# A minibinder against a CBS domain-containing protein

The target is a CBS domain-containing protein from Halanaerobiaceae, and the sequence shown may be a single domain of it.

Target sequence: MSLVRDYMIRTMNSVTPEDNIRKAIILMYRSEQSVLPVVDHQNQFVGTIYSNNILKNIIPESFGFLDSSRLFYEVNEAVENLKYVKDENVGKYMARNRDAVKEKSDMKKIADIMLNNKESLLFVVNDEGFLRGFIERSNLLHYLLDEAENHSK

Starting design, a 64-residue helical minibinder: MRFKLTKEQREFAEELIRKVQNNEVTKEDIEELYDSKLEAQKFIANVVDDETFEKMQEYVKKYL

Predicted structure:
Amino acid sequence: MSLVRDYMIRTMNSVTPEDNIRKAIILMYRSEQSVLPVVDHQNQFVGTIYSNNILKNIIPESFGFLDSSRLFYEVNEAVENLKYVKDENVGKYMARNRDAVKEKSDMKKIADIMLNNKESLLFVVNDEGFLRGFIERSNLLHYLLDEAENHSK
Amino acid sequence: MRFKLTKEQREFAEELIRKVQNNEVTKEDIEELYDSKLEAQKFIANVVDDETFEKMQEYVKKYL
């Protein structure tokens, strides 16, 4: 039985709800991740900060995302809005639903979840809910390839 | 895991691993890790054993 921990990438790249958005943006850029885990001071996974959640809040509310082909957005407006958003807390913008999976879970079950829910990334925790790492699509493909090559049929 | 570290990054990582294992980590070590050594951080997170990884996470929570 293949476990999630056999395919996950371990990470210490996280933010807290009290960190500012500037720190989250910099860490996203430096880590090459558009999604970061949010943890409390005990390293408990408490949510997720998505780059899209930040972008939604620097694009004028009147544009929305209803029809991107008809949306014209000035870079200058995004820059001006970011001057305010960058100093606000991650906690204001984070998603608080906890979609984390356990590191000792069967990888087959997690593959089913990722495929059925079309998730690009899931964060991984230990049995106590402490952050361990993540599974992304490349890790899922690695698991699927291993299964395809290891079957004797 | 494949990591391309410079000599400086590798030396920093190896020294920090030693400090973690000897309980010598300082706030300045963690600040440097996050300010300028993120490739070393990725390397450490994925090559060290579970005990060292957990100690690293504790230092990061304490100092960052």
């Amino acid at each position: 039985m293949s476990l999630v921990r056999d395919y996950m990438i371990r990470t210490m790249n996280s933010v807290t709800p009290e960190d500012n958005i500037r720190k989250a943006i910099i860490l996203m850029y430096r880590s090459e991740q558009s999604v970061l885990p949010v943890v409390d001071h005990q390293n408990q996974f408490v949510g997720t900060i998505y780059s899209n959640n930040i972008l939604k809040n620097i694009i004028p509310e009147s544009f929305g995302f209803l029809d991107s082909s008809r949306l014209f957005y000035e870079v200058n407006e995004a820059v001006e809005n970011l001057k305010y958003v960058k100093d606000e807390n991650v906690g204001k913008y984070m998603a608080r639903n906890r979609d984390a999976v356990k590191e000792k879970s069967d990888m087959k079950k997690i593959a089913d979840i990722m495929l059925n829910n079309k998730e690009s990334l899931l964060f991984v925790v230990n049995d106590e809910g402490f952050l361990r790492g993540f599974i992304e699509r490349s890790n899922l493909l690695h698991y699927l390839l291993d299964e395809a090559e290891n079957h004797s049929k | 895991m494949r990591f391309k570290l410079t000599k400086e990054q590798r030396e920093f990582a190896e020294e920090l691993i030693r400090k973690v294992q000897n309980n010598e980590v300082t706030k300045e070590d963690i600040e440097e890790l996050y300010d300028s050594k993120l490739e070393a951080q990725k390397f450490i997170a994925n090559v060290v054993d579970d005990e060292t990884f957990e100690k690293m996470q504790e230092y990061v929570k304490k100092y960052l």

The target's site includes a loop from Arg10 to Thr16, a helix running through Lys23 and Arg30, and strand residues Val39 and Arg132. All structures and binding changes here are computed by a model, not measured.

Each design mutates the reference, which is the best binder so far and initially the starting design.

## The binder's C-terminal end and helix 3

Design 1. What do p.Lys61Arg in helix 4 and p.Leu64Phe at the C-terminus do together?

Result: The pair is predicted to bind better and becomes the reference. Lys61 rested against target Gln42, whereas Arg61 hydrogen-bonds to target Ser14, Asn43 and Lys23 and lies against Val39. Leu64 only grazed the target's Lys23; the larger Phe64 covers it along with Ile26, Leu27 and Arg30. Either mutation could account for the gain.

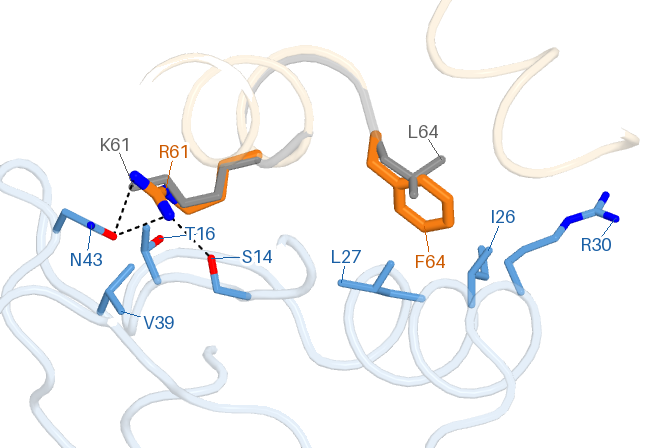
p.Lys61Arg and p.Leu64Phe near target Ser14, Leu27, Arg30 and Asn43, with the old binder overlaid on the new pose, old side chains gray, new ones orange and target residues blue. In every panel, a dashed line is a polar contact in that particular model; some don't hold up in repeat predictions, and the text doesn't count them.

Design 2. How does p.Leu38Tyr in helix 3 fare?

Result: Predicted affinity is about the same, so the reference stands. Leu38 brushed target Arg30 and Glu32, while tyrosine settles against Ser31. Extra bulk seems to offer little at this polar patch.

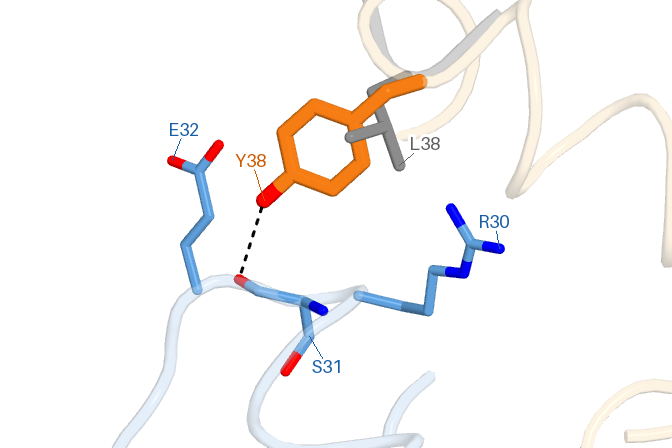
p.Leu38Tyr with target Arg30, Ser31 and Glu32.

Design 3. What follows from p.Gln41Asn in helix 3 with p.Asp50Gln in helix 4?

Result: The design ranks level with the reference and is set aside. The shorter Asn41 mostly withdraws from target Met12. Gln50 gives up salt bridges to target Arg10 and Arg132, but also removes a negative charge near the target's Glu103, which may offset the loss.

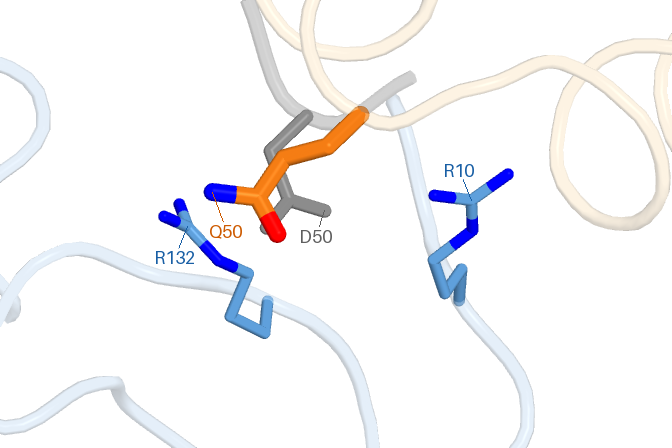
p.Asp50Gln with target Arg10 and Arg132.

Design 4. What happens when p.Glu54Asp in helix 4 accompanies p.Phe64Leu?

Result: The calculation shows no real preference, and the reference stays. Asp54 preserves the salt bridge to target Arg132, while Leu64 loses most of the ring's packing against the target helix. This suggests that Arg61 mattered more than Phe64 in design 1.

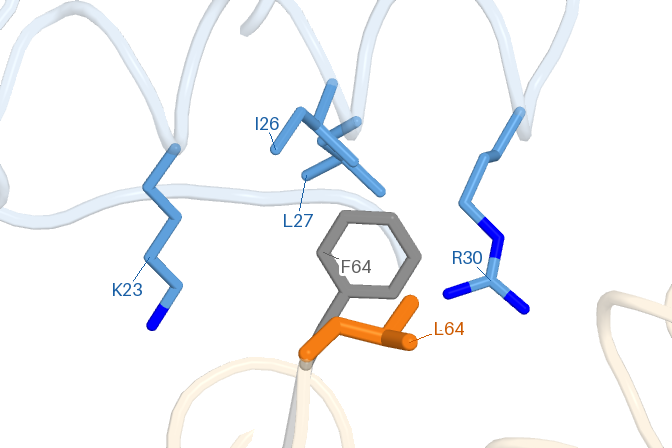
p.Phe64Leu with target Lys23, Ile26, Leu27 and Arg30.

Design 5. How do p.Ala45Val in helix 3 and p.Met56Ala in helix 4 affect the prediction?

Result: They are predicted to boost binding, and both are carried forward. Val45 keeps alanine's contacts with target Arg10, including a backbone hydrogen bond, and also reaches Met12. That target methionine still touches the shortened residue 56 and now meets binder Ile44. Redistributing nonpolar bulk may improve the fit around it, though neither mutation is tested alone.

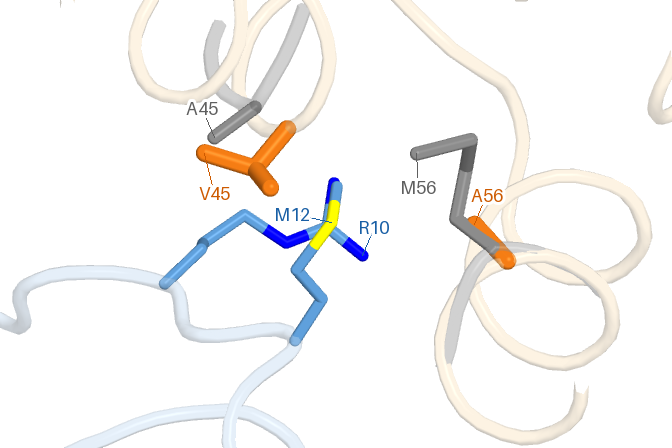
p.Ala45Val and p.Met56Ala with target Arg10 and Met12.

## Along helix 4

Design 6. What is the effect of p.Arg61Phe?

Result: It is strongly disfavored by the calculation and is dropped. The ring lies against target Val39 and His41, but arginine's hydrogen bonds to Ser14, Asn43 and Lys23 disappear. Nonpolar contact apparently cannot replace that network.

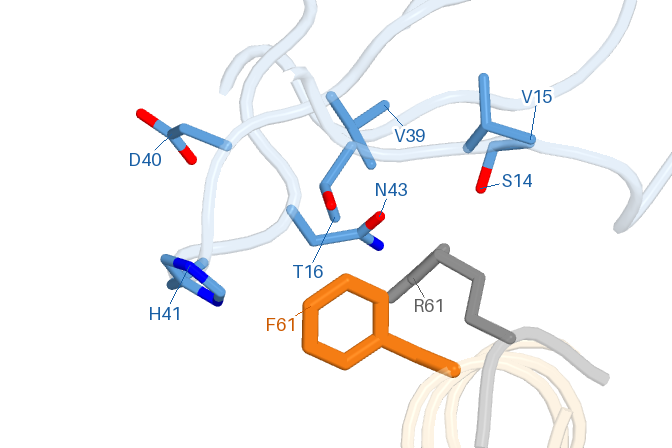
p.Arg61Phe with target Ser14, Val39, His41 and Asn43.

Design 7. Where does p.Asp50Asn rank?

Result: It ranks alongside the reference, which is retained. Asparagine trades the salt bridges with target Arg10 and Arg132 for a hydrogen bond to Arg10, and still leans on Arg132. As design 3 suggested, the charge appears dispensable.

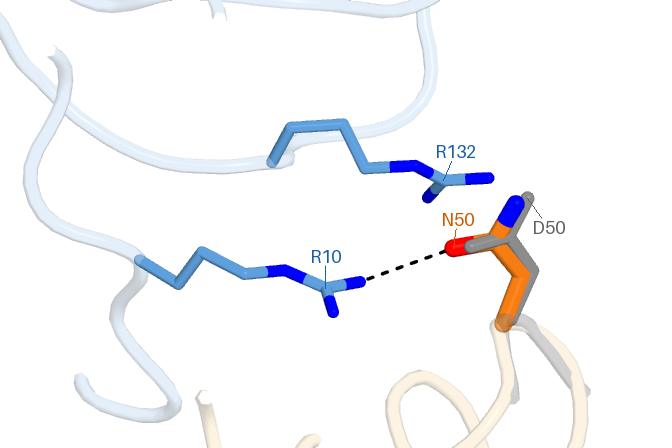
p.Asp50Asn with target Arg10 and Arg132.

Design 8. How does the calculation treat p.Arg61Glu?

Result: Predicted affinity is far lower, and the mutation is discarded. The model cannot place this binder reliably, so its contacts are unknown. A plausible cause is that glutamate, shorter and negatively charged, cannot donate the hydrogen bonds that arginine's side chain offers the target.

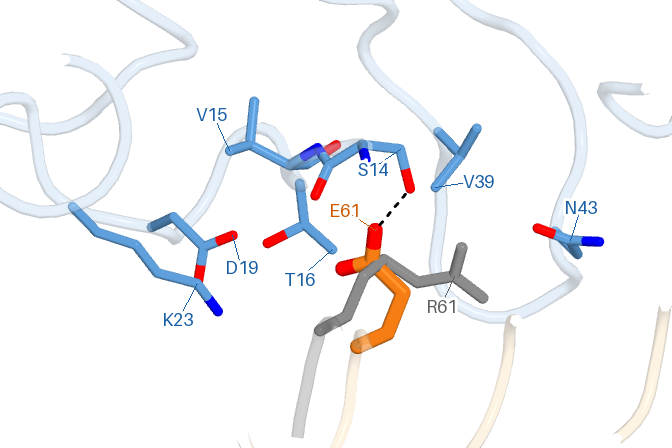
p.Arg61Glu with target Ser14, Asp19, Lys23 and Asn43.

Design 9. What comes of combining p.Asp50Ile and p.Phe53Asp?

Result: The combination is predicted to bind much worse and is not kept. Again, no trustworthy pose emerges. Asp50 paired with target Arg10 and Arg132, and Phe53 lay against both and Thr11. Losing that nonpolar ring may be costly, but Ile50 could share the blame.

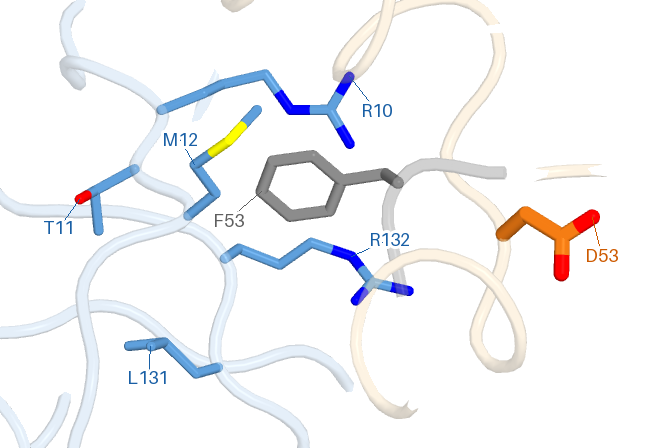
p.Phe53Asp, overlaid on the reference pose, with target Arg10, Thr11 and Arg132.

Design 10. What does p.Phe53Leu do on its own?

Result: It is favored by the calculation and becomes the reference. Leucine stays against target Arg10 and Arg132 but leaves Thr11, which binder Val45 now contacts. The backbone of binder Val48 also regains a hydrogen bond to Arg10. A smaller nonpolar side chain probably lets the target loop settle closer while still covering the arginines' hydrocarbon stems.

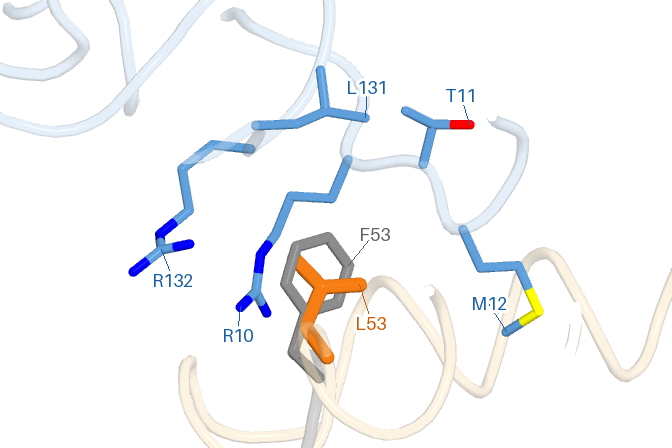
p.Phe53Leu with target Arg10, Thr11 and Arg132.

Design 11. How does p.Leu53Glu perform with p.Asp49Ser, in the loop before helix 4?

Result: This design ranks lower, leaving the reference in place. Ser49 loses aspartate's faint contact with target Arg10. Glu53 forms a salt bridge to that arginine but no longer rests on Arg132, and the backbone hydrogen bonds from binder Val45 and Val48 to Arg10 vanish. The ion pair seems poor compensation, although the two mutations are not separated.

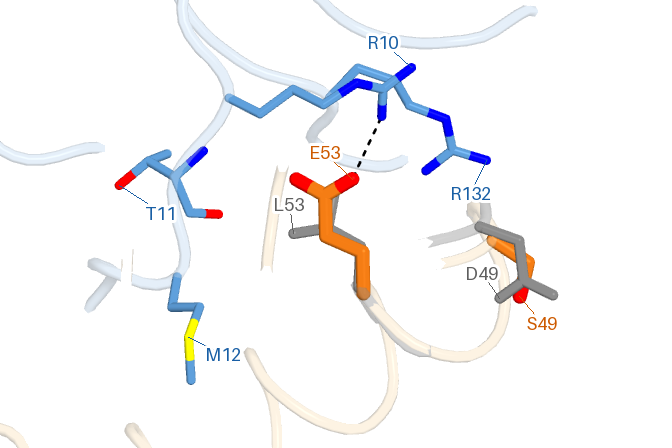
p.Leu53Glu and p.Asp49Ser with target Arg10, Thr11 and Arg132.

Design 12. What about p.Ala56Tyr together with p.Phe64Leu?

Result: The pair is predicted to diminish binding and is rejected. Tyr56 contacts target Met12, as alanine did, and Leu64 again only skims the target helix. Binder Arg61 also loses its hydrogen bond to target Asn43. Since Leu64 was tolerated in design 4, crowding by Tyr56 is the likelier cause.

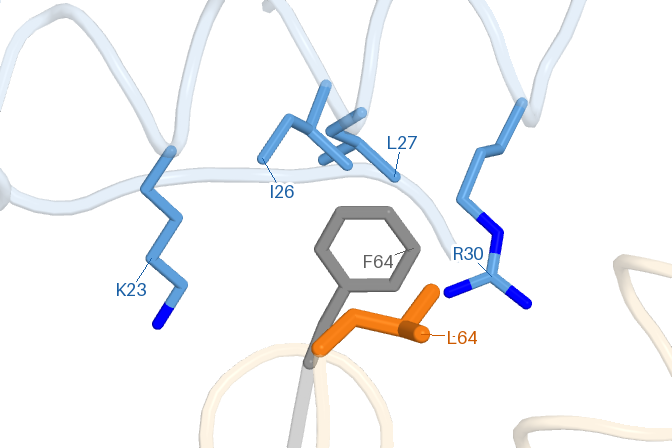
p.Phe64Leu with target Lys23, Ile26, Leu27 and Arg30.

## Around the turn between helices 2 and 3

Design 13. What is predicted for p.Ser36Asp in the turn and p.Lys37Gly at the start of helix 3?

Result: Predicted binding is essentially unchanged, and neither is adopted. These positions make no lasting contact with the target before or after, which probably explains their tolerance.

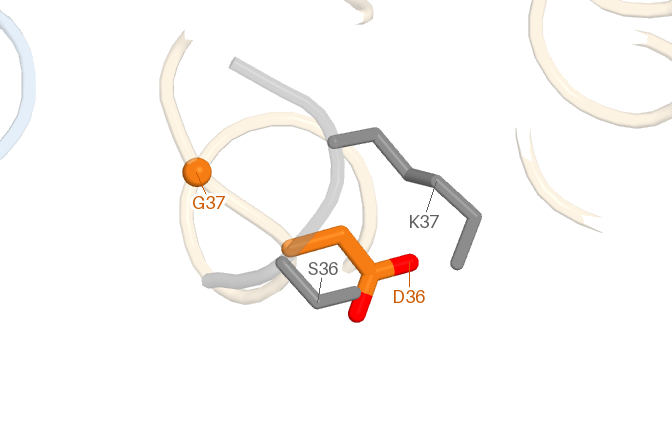
p.Ser36Asp and p.Lys37Gly, with no target residue close enough to draw.

Design 14. And if p.Ser36Asp is paired with p.Leu38Thr?

Result: The ranking hardly moves, so the reference holds. Asp36 remains out of contact, and threonine sits against target Glu32 as leucine did. Taken with design 2, this suggests that position 38 accepts varied sizes and polarities.

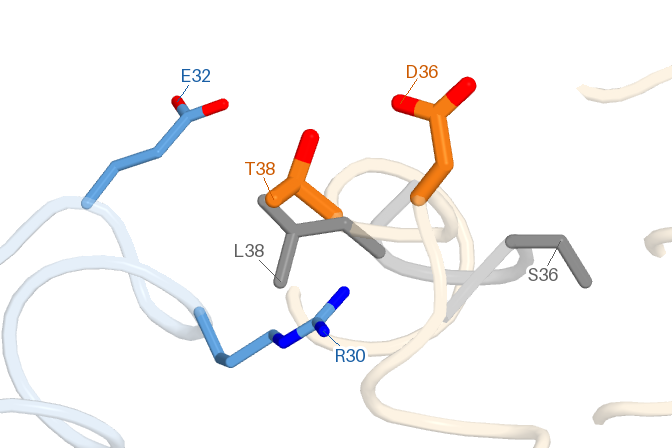
p.Leu38Thr and p.Ser36Asp with target Arg30 and Glu32.

Design 15. How do p.Asp35Glu in helix 2 and p.Val45Ala compare with the reference?

Result: They are predicted to bind about equally well and are not carried forward. Glu35 loses aspartate's salt bridge to target Arg30. Ala45 lets go of target Met12 but keeps Thr11 and the backbone hydrogen bond to Arg10, which needs no particular side chain. This hints that Ala56 contributed more than Val45 in design 5.

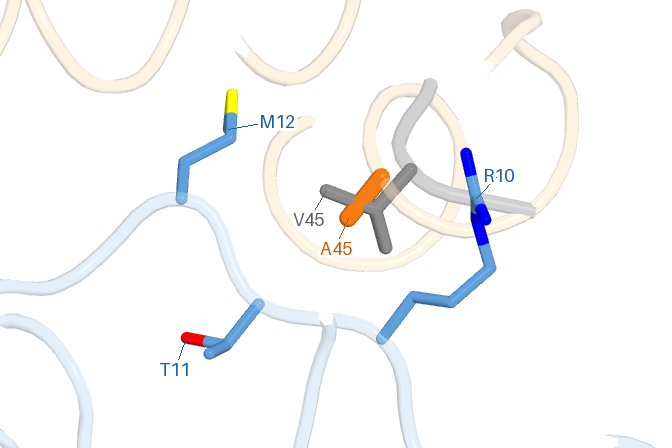
p.Val45Ala with target Arg10, Thr11 and Met12.

## Helix 4 and its neighbors

Design 16. What happens with p.Asp50Glu and p.Leu53Tyr?

Result: The design ranks far lower and is abandoned. Glu50 keeps the salt bridge to target Arg132 but loses the one to Arg10, and remains near Glu103. Tyr53 adds hydrogen bonds to the target backbone at Thr11 and Arg132, yet the Val45 and Val48 contacts gained in design 10 disappear. The ring may wedge the target loop away, though Glu50 could also contribute.

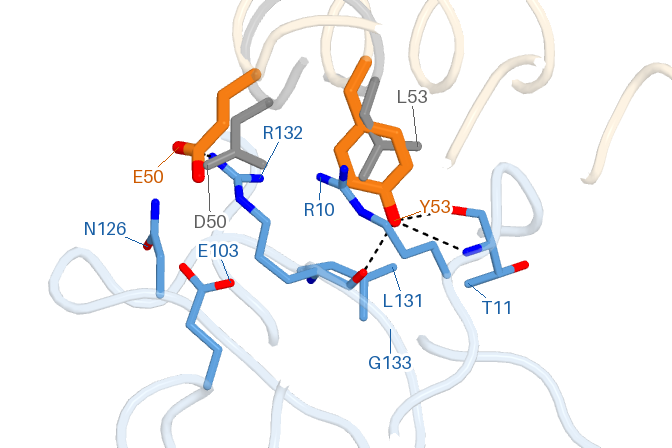
p.Leu53Tyr and p.Asp50Glu with target Arg10, Thr11, Glu103 and Arg132.

Design 17. How does p.Leu33Glu in helix 2 fare with p.Glu54His?

Result: Predicted affinity falls sharply, and the reference is unchanged. Glu33 presses a charge against nonpolar target Met12, which leucine scarcely reached, and binder Ile44 loses its contact there. His54 lies against target Asn43 and Phe130, giving up the salt bridge to Arg132. Either change could be responsible.

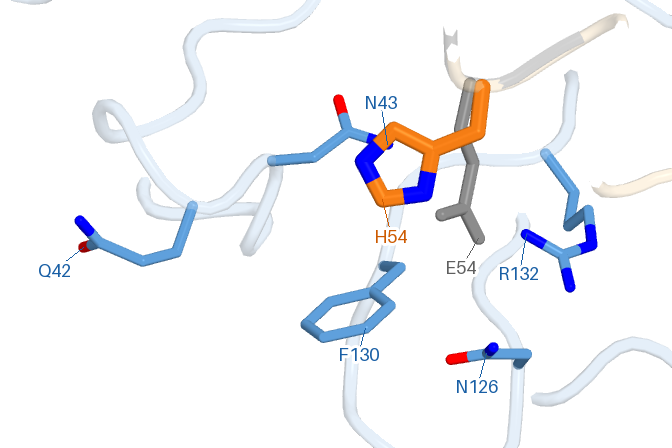
p.Glu54His with target Asn43, Phe130 and Arg132.

Design 18. What is the outcome of p.Leu53Tyr with p.Arg61Leu?

Result: The calculation heavily disfavors the pair, and neither is kept. Tyr53 again bonds to the target backbone while the same Val45 and Val48 contacts are lost. Leu61 lies against target Val15, Thr16 and Val39 and retains the backbone hydrogen bond to Lys23, but cannot bond to Ser14 or Asn43. Both changes echo earlier losses, so their shares are unclear.

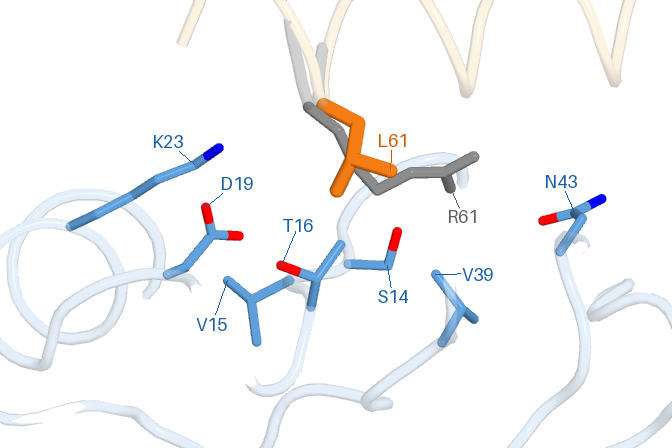
p.Arg61Leu with target Ser14, Val15, Thr16, Val39 and Asn43.

## The whole interface

Design 10 is the best overall, carrying p.Ala45Val, p.Phe53Leu, p.Met56Ala, p.Lys61Arg and p.Leu64Phe. It is predicted to bind far better than the starting design, with a confidently modelled interface.

Its sequence: MRFKLTKEQREFAEELIRKVQNNEVTKEDIEELYDSKLEAQKFIVNVVDDETLEKAQEYVRKYF

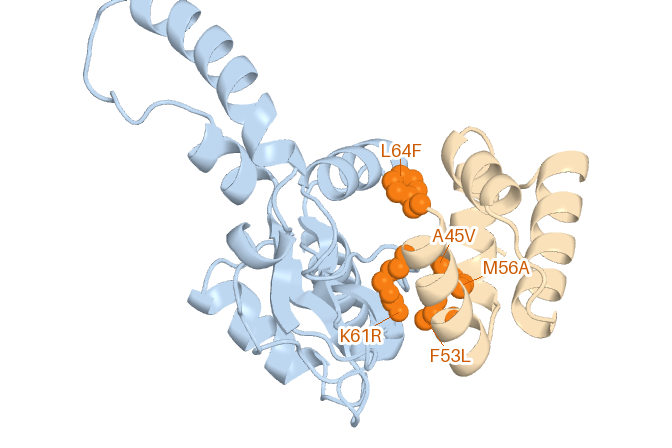
The final complex, with the target pale blue, the binder pale orange and side chains that differ from the start as orange spheres.

The predictions favor a binder anchored by helix 4. Position 61 is best served by arginine, which hydrogen-bonds to target Ser14 and Asn43. Position 53 prefers a compact nonpolar leucine against target Arg10 and Arg132, apparently leaving room for backbone hydrogen bonds from binder residues 45 and 48 to Arg10.

Around target Met12, the calculation favors a largely nonpolar lining of binder Ile44, Val45 and Val60, with a small residue at 56. On less direct evidence, position 54 suits either acid facing target Arg132. Binder Phe64 covers the target helix but appears optional. Position 50 tolerates neutral amides, and positions 36 to 38 are permissive.

The predictions argue against phenylalanine or glutamate at binder position 61. From paired mutations, they also caution against leucine there, acids or tyrosine at 53, tyrosine at 56, and glutamate at 33 combined with histidine at 54.